A leucine on a beta strand, flanked by a valine and an alanine, gave this site on a VOC family protein from Devosia its hydrophobic character. The binder set against it was a nanobody (VHH). All structures here were predicted, and every change in binding was a computer model's estimate from those structures rather than a measurement.

Target sequence: MKLNHANLAVVDVGATIAFFERFLGFTVLANRNDAFAVLDDGHGFVFNLMVPAKGEVVAYSRNFHLGFFVADEAAVRDKHAELTDAGVETGDVQFHKRGPTGSVGFYCMTPGGFLIEVAANL

Starting nanobody: QVQLVETGGGLVQAGGSLRLSCAASGNISSFDFLGWFRQAPGKQRELVAAINKDGRETYADSVKGRFTISRDNTKGSVYLQMNSLKPEDTAVYYCAAGELIDLGDFQLYWGRGTQVTVSS

The predicted pose of the binder on its target:
């Protein structure tokens, strides 16, 4: 059994699509007027984005995030610079004592109203 | 039920070209997604190229500038022109078509695949 898809109601479907395409390498498989979209990470993970139900407010738990592991610290810092240079609200690159070698990463707010984490094991 | 049949695979020398074709049953202009995936032995299937309903084309970084996706709605066909082939392009290539079915349901249909082998 493998986790292979997720479905989120998001604040701004169109902006979230553009963010995932531009910075995270996702491909749009379908888009119904920026109200419902199906994205693929290029490797078979399917990520669906939808407008909230009428009257529903989109609010995530403060610690909710999607994580992306990248190859190494240089890749983390390169992505951080790319996002910062594009004007994206991006947290500082930080080191954590996670696992036997530690990790390095940062959090970034998406237009969907949820965080992503970009990290690498050291 | 949608059926997809790939043709045009084969053995080719590095630097060569191949054109893959995918014949689809039904009206391909109605699909939200038409694309090509590939899978090399022991690797995950990966997206190679896609074309959406609006004609927007997307390519994996590893094939940009070398591969071109196209469609012919009249013939019900999707094509992948592969130029400047490298041994690393060796894989089974799958045609895929996807459509939104009501209320957030997305159905993806797959062909059986065609082998592409690039010799050095």

Residues are numbered sequentially along each chain, not by an antibody scheme. The leucine was target L29, and binder F33 in CDR1 rested against it, while binder D32 lay against target A30. From CDR3, F106 covered target L29, A30 and V38, and L100 met target A30, R32 and F36. From CDR2, T58 touched target T27 and R56 formed a salt bridge with target E21. Framework residue L47 contacted target T27 and G42, sharing a backbone hydrogen bond with the latter. Each variant was built on and compared with the template, meaning the best design so far.

The first variant changed F to V at position 106, removing the CDR3 ring that spanned target L29, A30 and V38. Computed binding stayed about level, and the template was unchanged. The valine reached only V38, and binder D32 lost target A30. However, binder F37, Q44 and L100 picked up target D40, H43 and V38 respectively, which may have offset the losses.

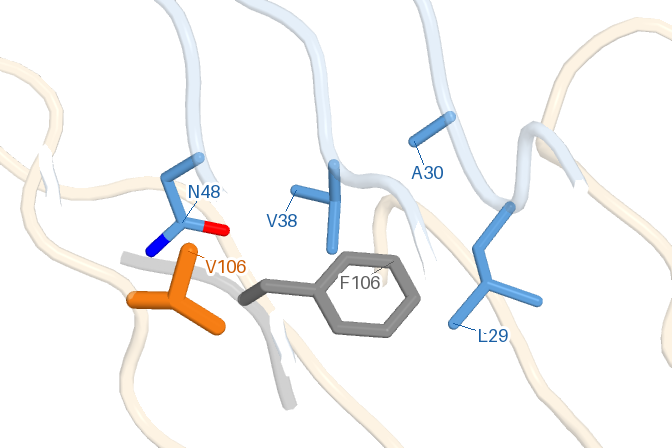
F to V at position 106 near target L29, A30, V38 and N48, with the old side chain gray, the new one orange and target residues blue. Each close-up shows one of several predicted models, with close polar atoms joined by dashes; the text counts only contacts that most of the models share.

In CDR2, R to T at position 56 replaced the arginine paired with target E21. Computed binding went down. The model could not place this variant with confidence, so its contacts were unknown. Threonine is short and uncharged, and losing the salt bridge was a plausible cause.

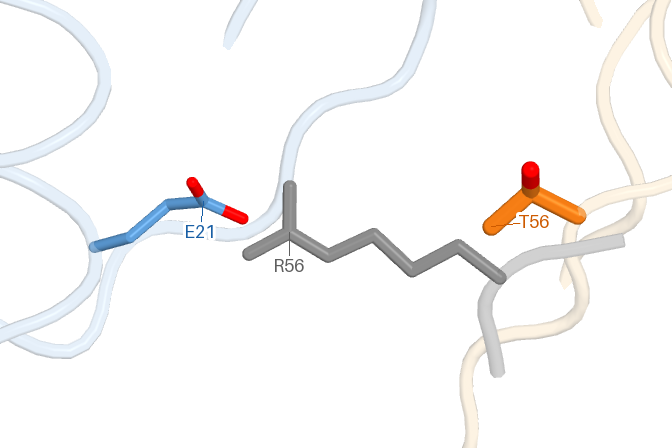
R to T at position 56, shown with target E21.

The next variant combined F to I at position 33 with G to L at position 104. The phenylalanine had rested on target L29, while the CDR3 glycine only grazed target F36 and N48. Computed binding hardly moved, and neither mutation was kept. The nanobody shifted, with I33 meeting target L29, A30 and V38 and L104 making a backbone hydrogen bond to target N7. Binder F37 and Q44 gained contacts along target D40, H43 and G44, but the salt bridge to E21 disappeared, as did binder D32's contact with A30 and F106's with L29. Gains and losses appeared to cancel.

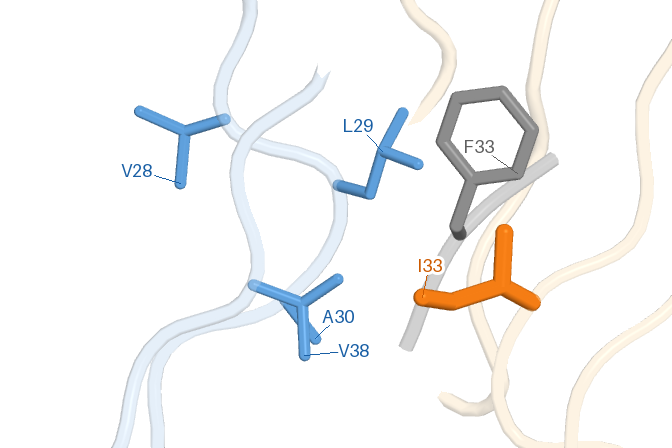
F to I at position 33, shown with target V28, L29, A30 and V38.

Two CDR2 mutations came together, N to L at position 52 and T to H at position 58. The asparagine had no lasting target contact, and the threonine lay against target T27. Computed binding went up, and this variant became the template. L52 settled against target V28 and L29, H58 kept the contact with T27, and binder Q44 reached target H43. Covering two nonpolar side chains with leucine was a likely benefit, although this variant could not divide the credit between the mutations.

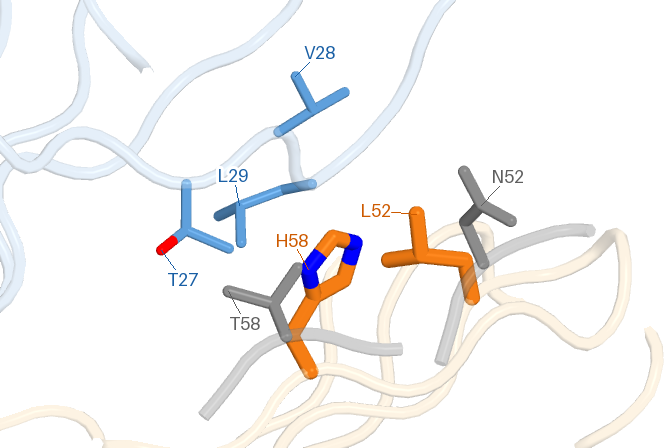
N to L at position 52 and T to H at position 58, shown with target T27, V28 and L29.

On that template, F to L at position 33 was paired with G to N at position 104. F33 had contacted target L29, and the backbone of G104 now hydrogen-bonded to target N7. Computed binding fell sharply, and no reliable arrangement of the complex emerged. Losing the aromatic ring or restricting a flexible glycine could each have been responsible.

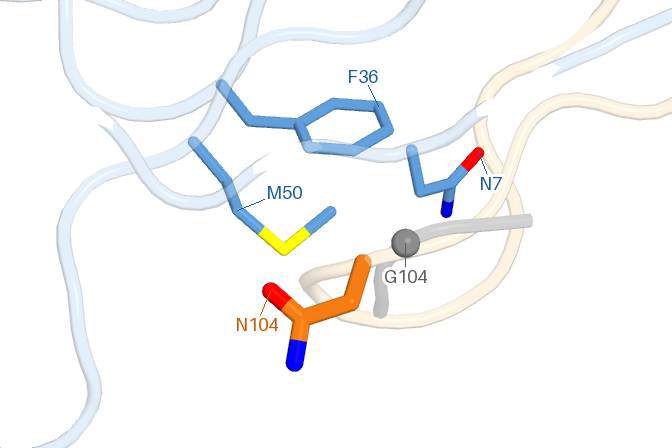
G to N at position 104, shown with target N7, F36 and M50.

Another pair was H to W at position 58 and F to L at position 106. The histidine had touched target T27, and the phenylalanine target L29 and V38. Together the mutations were expected to hurt badly, and the binder's placement became uncertain. Since valine at 106 had been tolerated in the starting design, suspicion fell on the bulky tryptophan, but neither mutation was isolated here.

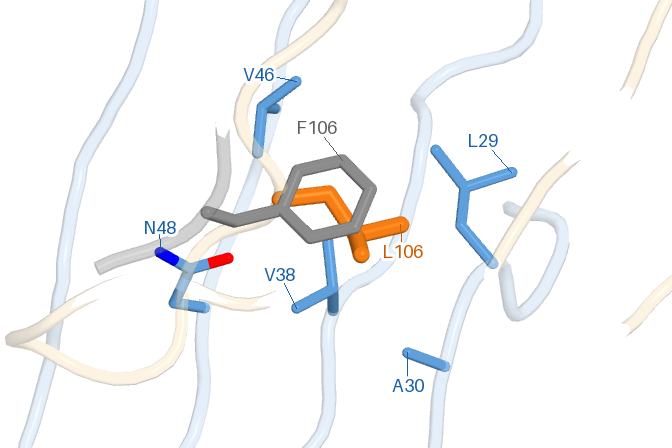
F to L at position 106, overlaid on the earlier design's pose, with target L29, A30, V38, V46 and N48.

A single mutation, H to L at position 58, then replaced the histidine beside target T27. Computed binding went down steeply, with no trustworthy pose to inspect. Threonine and histidine can both hydrogen-bond to a threonine hydroxyl, whereas leucine cannot and tryptophan is much larger. The position therefore seemed to suit a polar side chain of modest size.

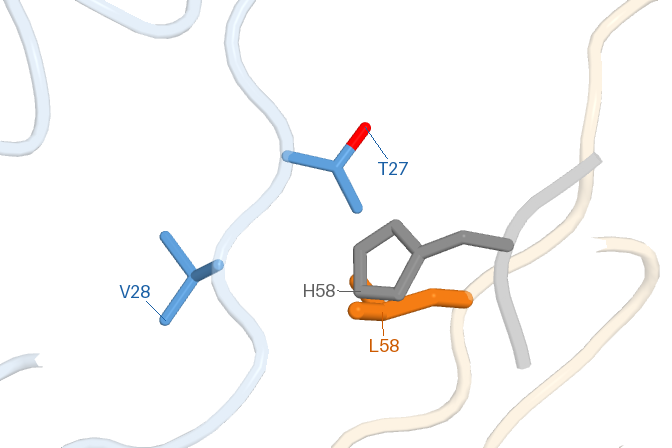
H to L at position 58, shown with target T27 and V28.

In CDR3, L to W at position 100 enlarged a residue that lay against target R32 and F36 in this template. The mutation was expected to hurt. Tryptophan touched more of the target, adding A30 and V38, but binder D32 lost both its contact with A30 and the salt bridge it had been making with target R32. Binder K53 also moved away from R32, easing a like-charge encounter, evidently without enough benefit. The large ring probably crowded out its neighbor's interactions.

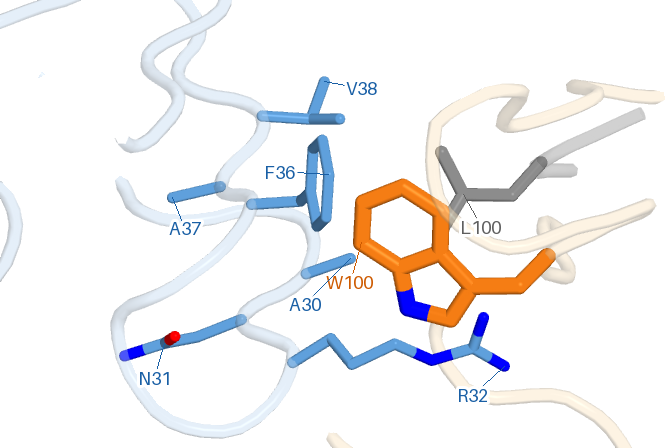
L to W at position 100, shown with target A30, R32, F36 and V38.

With F to M at position 33, a flexible chain took the place of the ring on target L29. Computed binding dropped a long way, and the model found no convincing position for the nanobody. Methionine is hydrophobic too, so shape or rigidity probably mattered here.

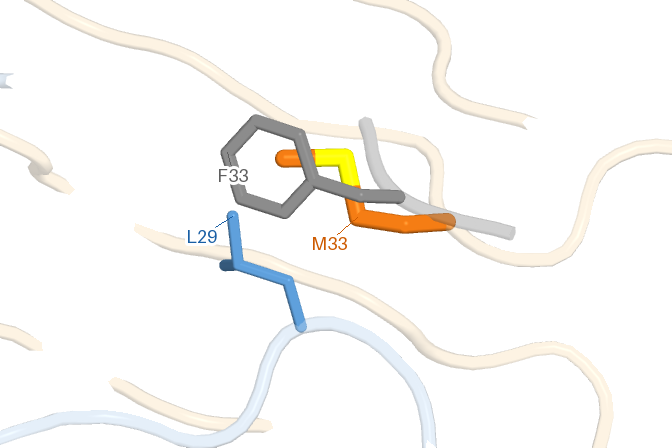
F to M at position 33, shown with target L29.

F to L at position 33 was then made alone, again altering the partner of target L29. It was expected to hurt severely, and the pose was once more unresolved. This mutation could thus account for the earlier decline without the asparagine at 104. Isoleucine had been tolerated at 33, but on another template and with a second mutation, so aromaticity was not shown to be essential.

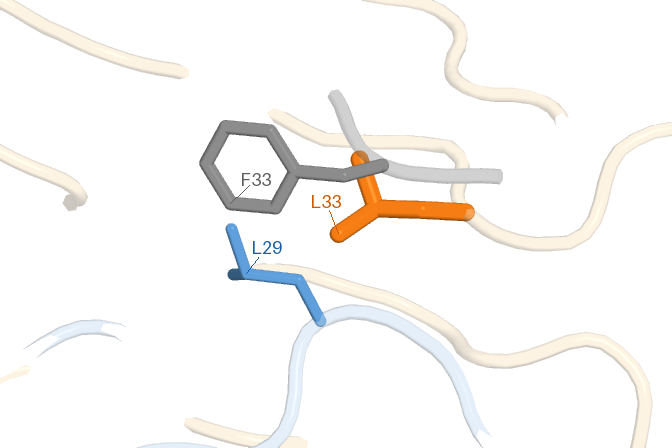
F to L at position 33, shown with target L29.

L to D at position 52 put a charge where the leucine had covered target V28 and L29. Computed binding went down. Like the original asparagine, aspartate held no stable contact with the target. This supported the inference that the patch favored a nonpolar partner, since it offered a carboxylate little in return for shedding water.

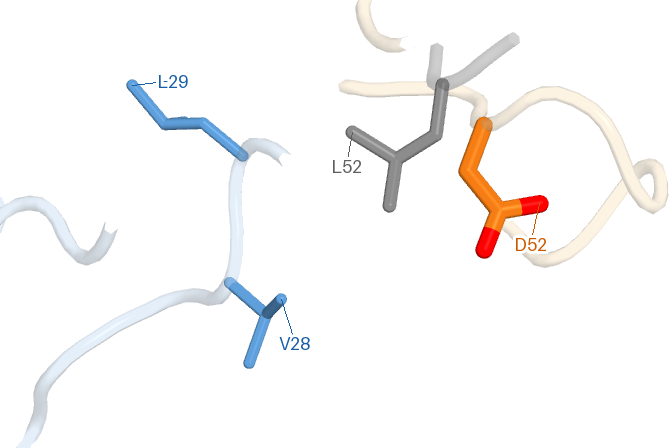
L to D at position 52, shown with target V28 and L29.

L to I at position 100 rearranged the side chain that met target R32 and F36, without changing its size. Computed binding went up greatly, making this the new template. Isoleucine kept both contacts and added target A30. Branching closer to the backbone may have filled that spot without the disruption caused by tryptophan, though so modest a contact change did not fully explain the size of the gain.

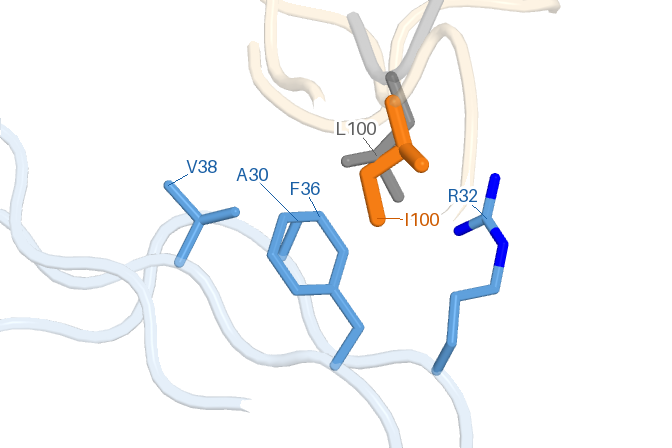
L to I at position 100, shown with target A30, R32, F36 and V38.

The following variant joined F to M at position 33 with L to P at position 103. F33 had sat on target L29, while L103 in CDR3 merely brushed target F36 and M50. Computed binding went far down. M33 still touched L29, which binder L47 now reached too, and the proline made no persistent contact. Farther away, binder F37 lost target D40, while Q44 and R45 both lost target H43. The pair seemed to loosen the framework's hold on that loop.

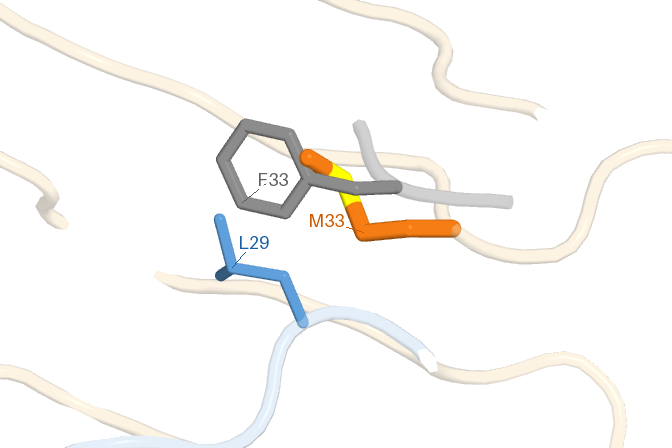
F to M at position 33, shown with target L29.

L to M at position 34 altered a CDR1 residue with no regular target contact. Computed binding went up, and the mutation joined the template. Methionine had no such contact either, so the interface did not explain the gain. An effect on the nanobody's internal packing beside F33 was possible.

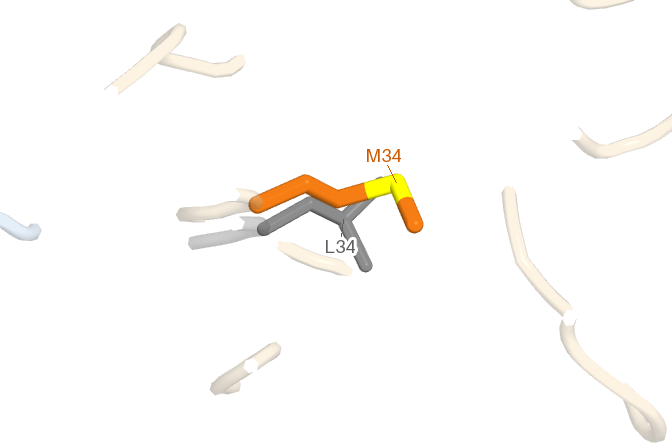
L to M at position 34, with no target residue close enough to be drawn.

L to P at position 103 was made by itself on this template, where the leucine had no sustained contact with the target. Computed binding was essentially unchanged, and the mutation was not adopted. Proline also stayed clear of the target, and the loop apparently accommodated it. That pointed toward M33 as the cause of the earlier pair's decline, although the templates differed.

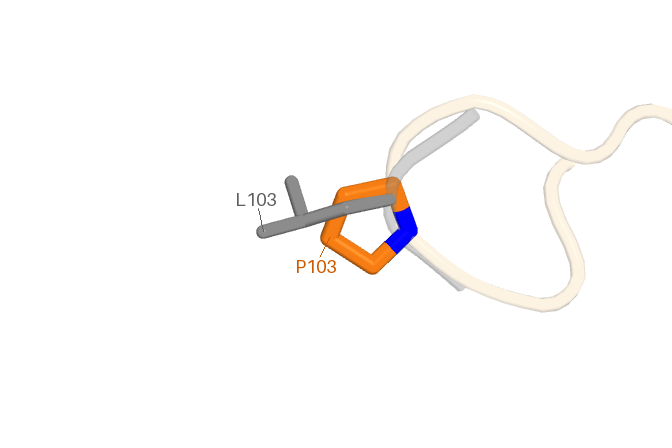
L to P at position 103, with no target residue close enough to be drawn.

F to M at position 33 was also made alone in the presence of M34, replacing the ring against target L29. Computed binding went down. Methionine retained the contact, so the contacts alone did not explain the loss. Phenylalanine's flat, rigid face presumably fitted there more snugly.

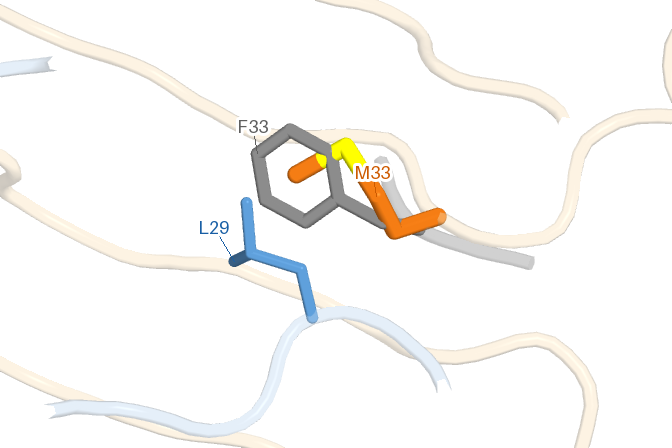
F to M at position 33, shown with target L29.

The best design overall carried four mutations: L to M at position 34, N to L at position 52, T to H at position 58 and L to I at position 100. Its computed binding was far above that of the starting nanobody, and its interface was predicted with confidence.

Final nanobody: QVQLVETGGGLVQAGGSLRLSCAASGNISSFDFMGWFRQAPGKQRELVAAILKDGREHYADSVKGRFTISRDNTKGSVYLQMNSLKPEDTAVYYCAAGEIIDLGDFQLYWGRGTQVTVSS

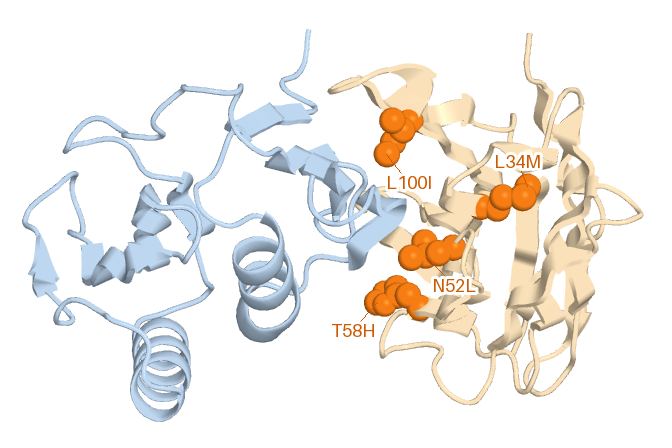
The whole final complex, with the target pale blue, the binder pale orange and side chains that differ from the start as orange spheres.

The predictions favored a binder that covered the target's nonpolar strand surface with well-fitted side chains: phenylalanine at 33 on L29, leucine at 52 on V28 and L29, and isoleucine at 100 on A30, R32 and F36. Around these, they favored a polar residue of modest size at 58, where histidine hydrogen-bonded to target T27, and methionine at 34 behind the interface. The best model also paired binder D32 with target R32 and the backbone of G104 with target N7, while framework residues F37, Q44, R45 and L47 held the target from D40 to G44. Arginine at 56 was preferred to threonine, although its salt bridge was not among the final contacts.

Position 103 accepted proline, and position 106, which ended up against target V38, had accepted valine in the starting design. The predictions argued against leucine or methionine at 33, aspartate at 52, leucine at 58 and tryptophan at 100, where extra contact came at the apparent cost of a neighboring salt bridge.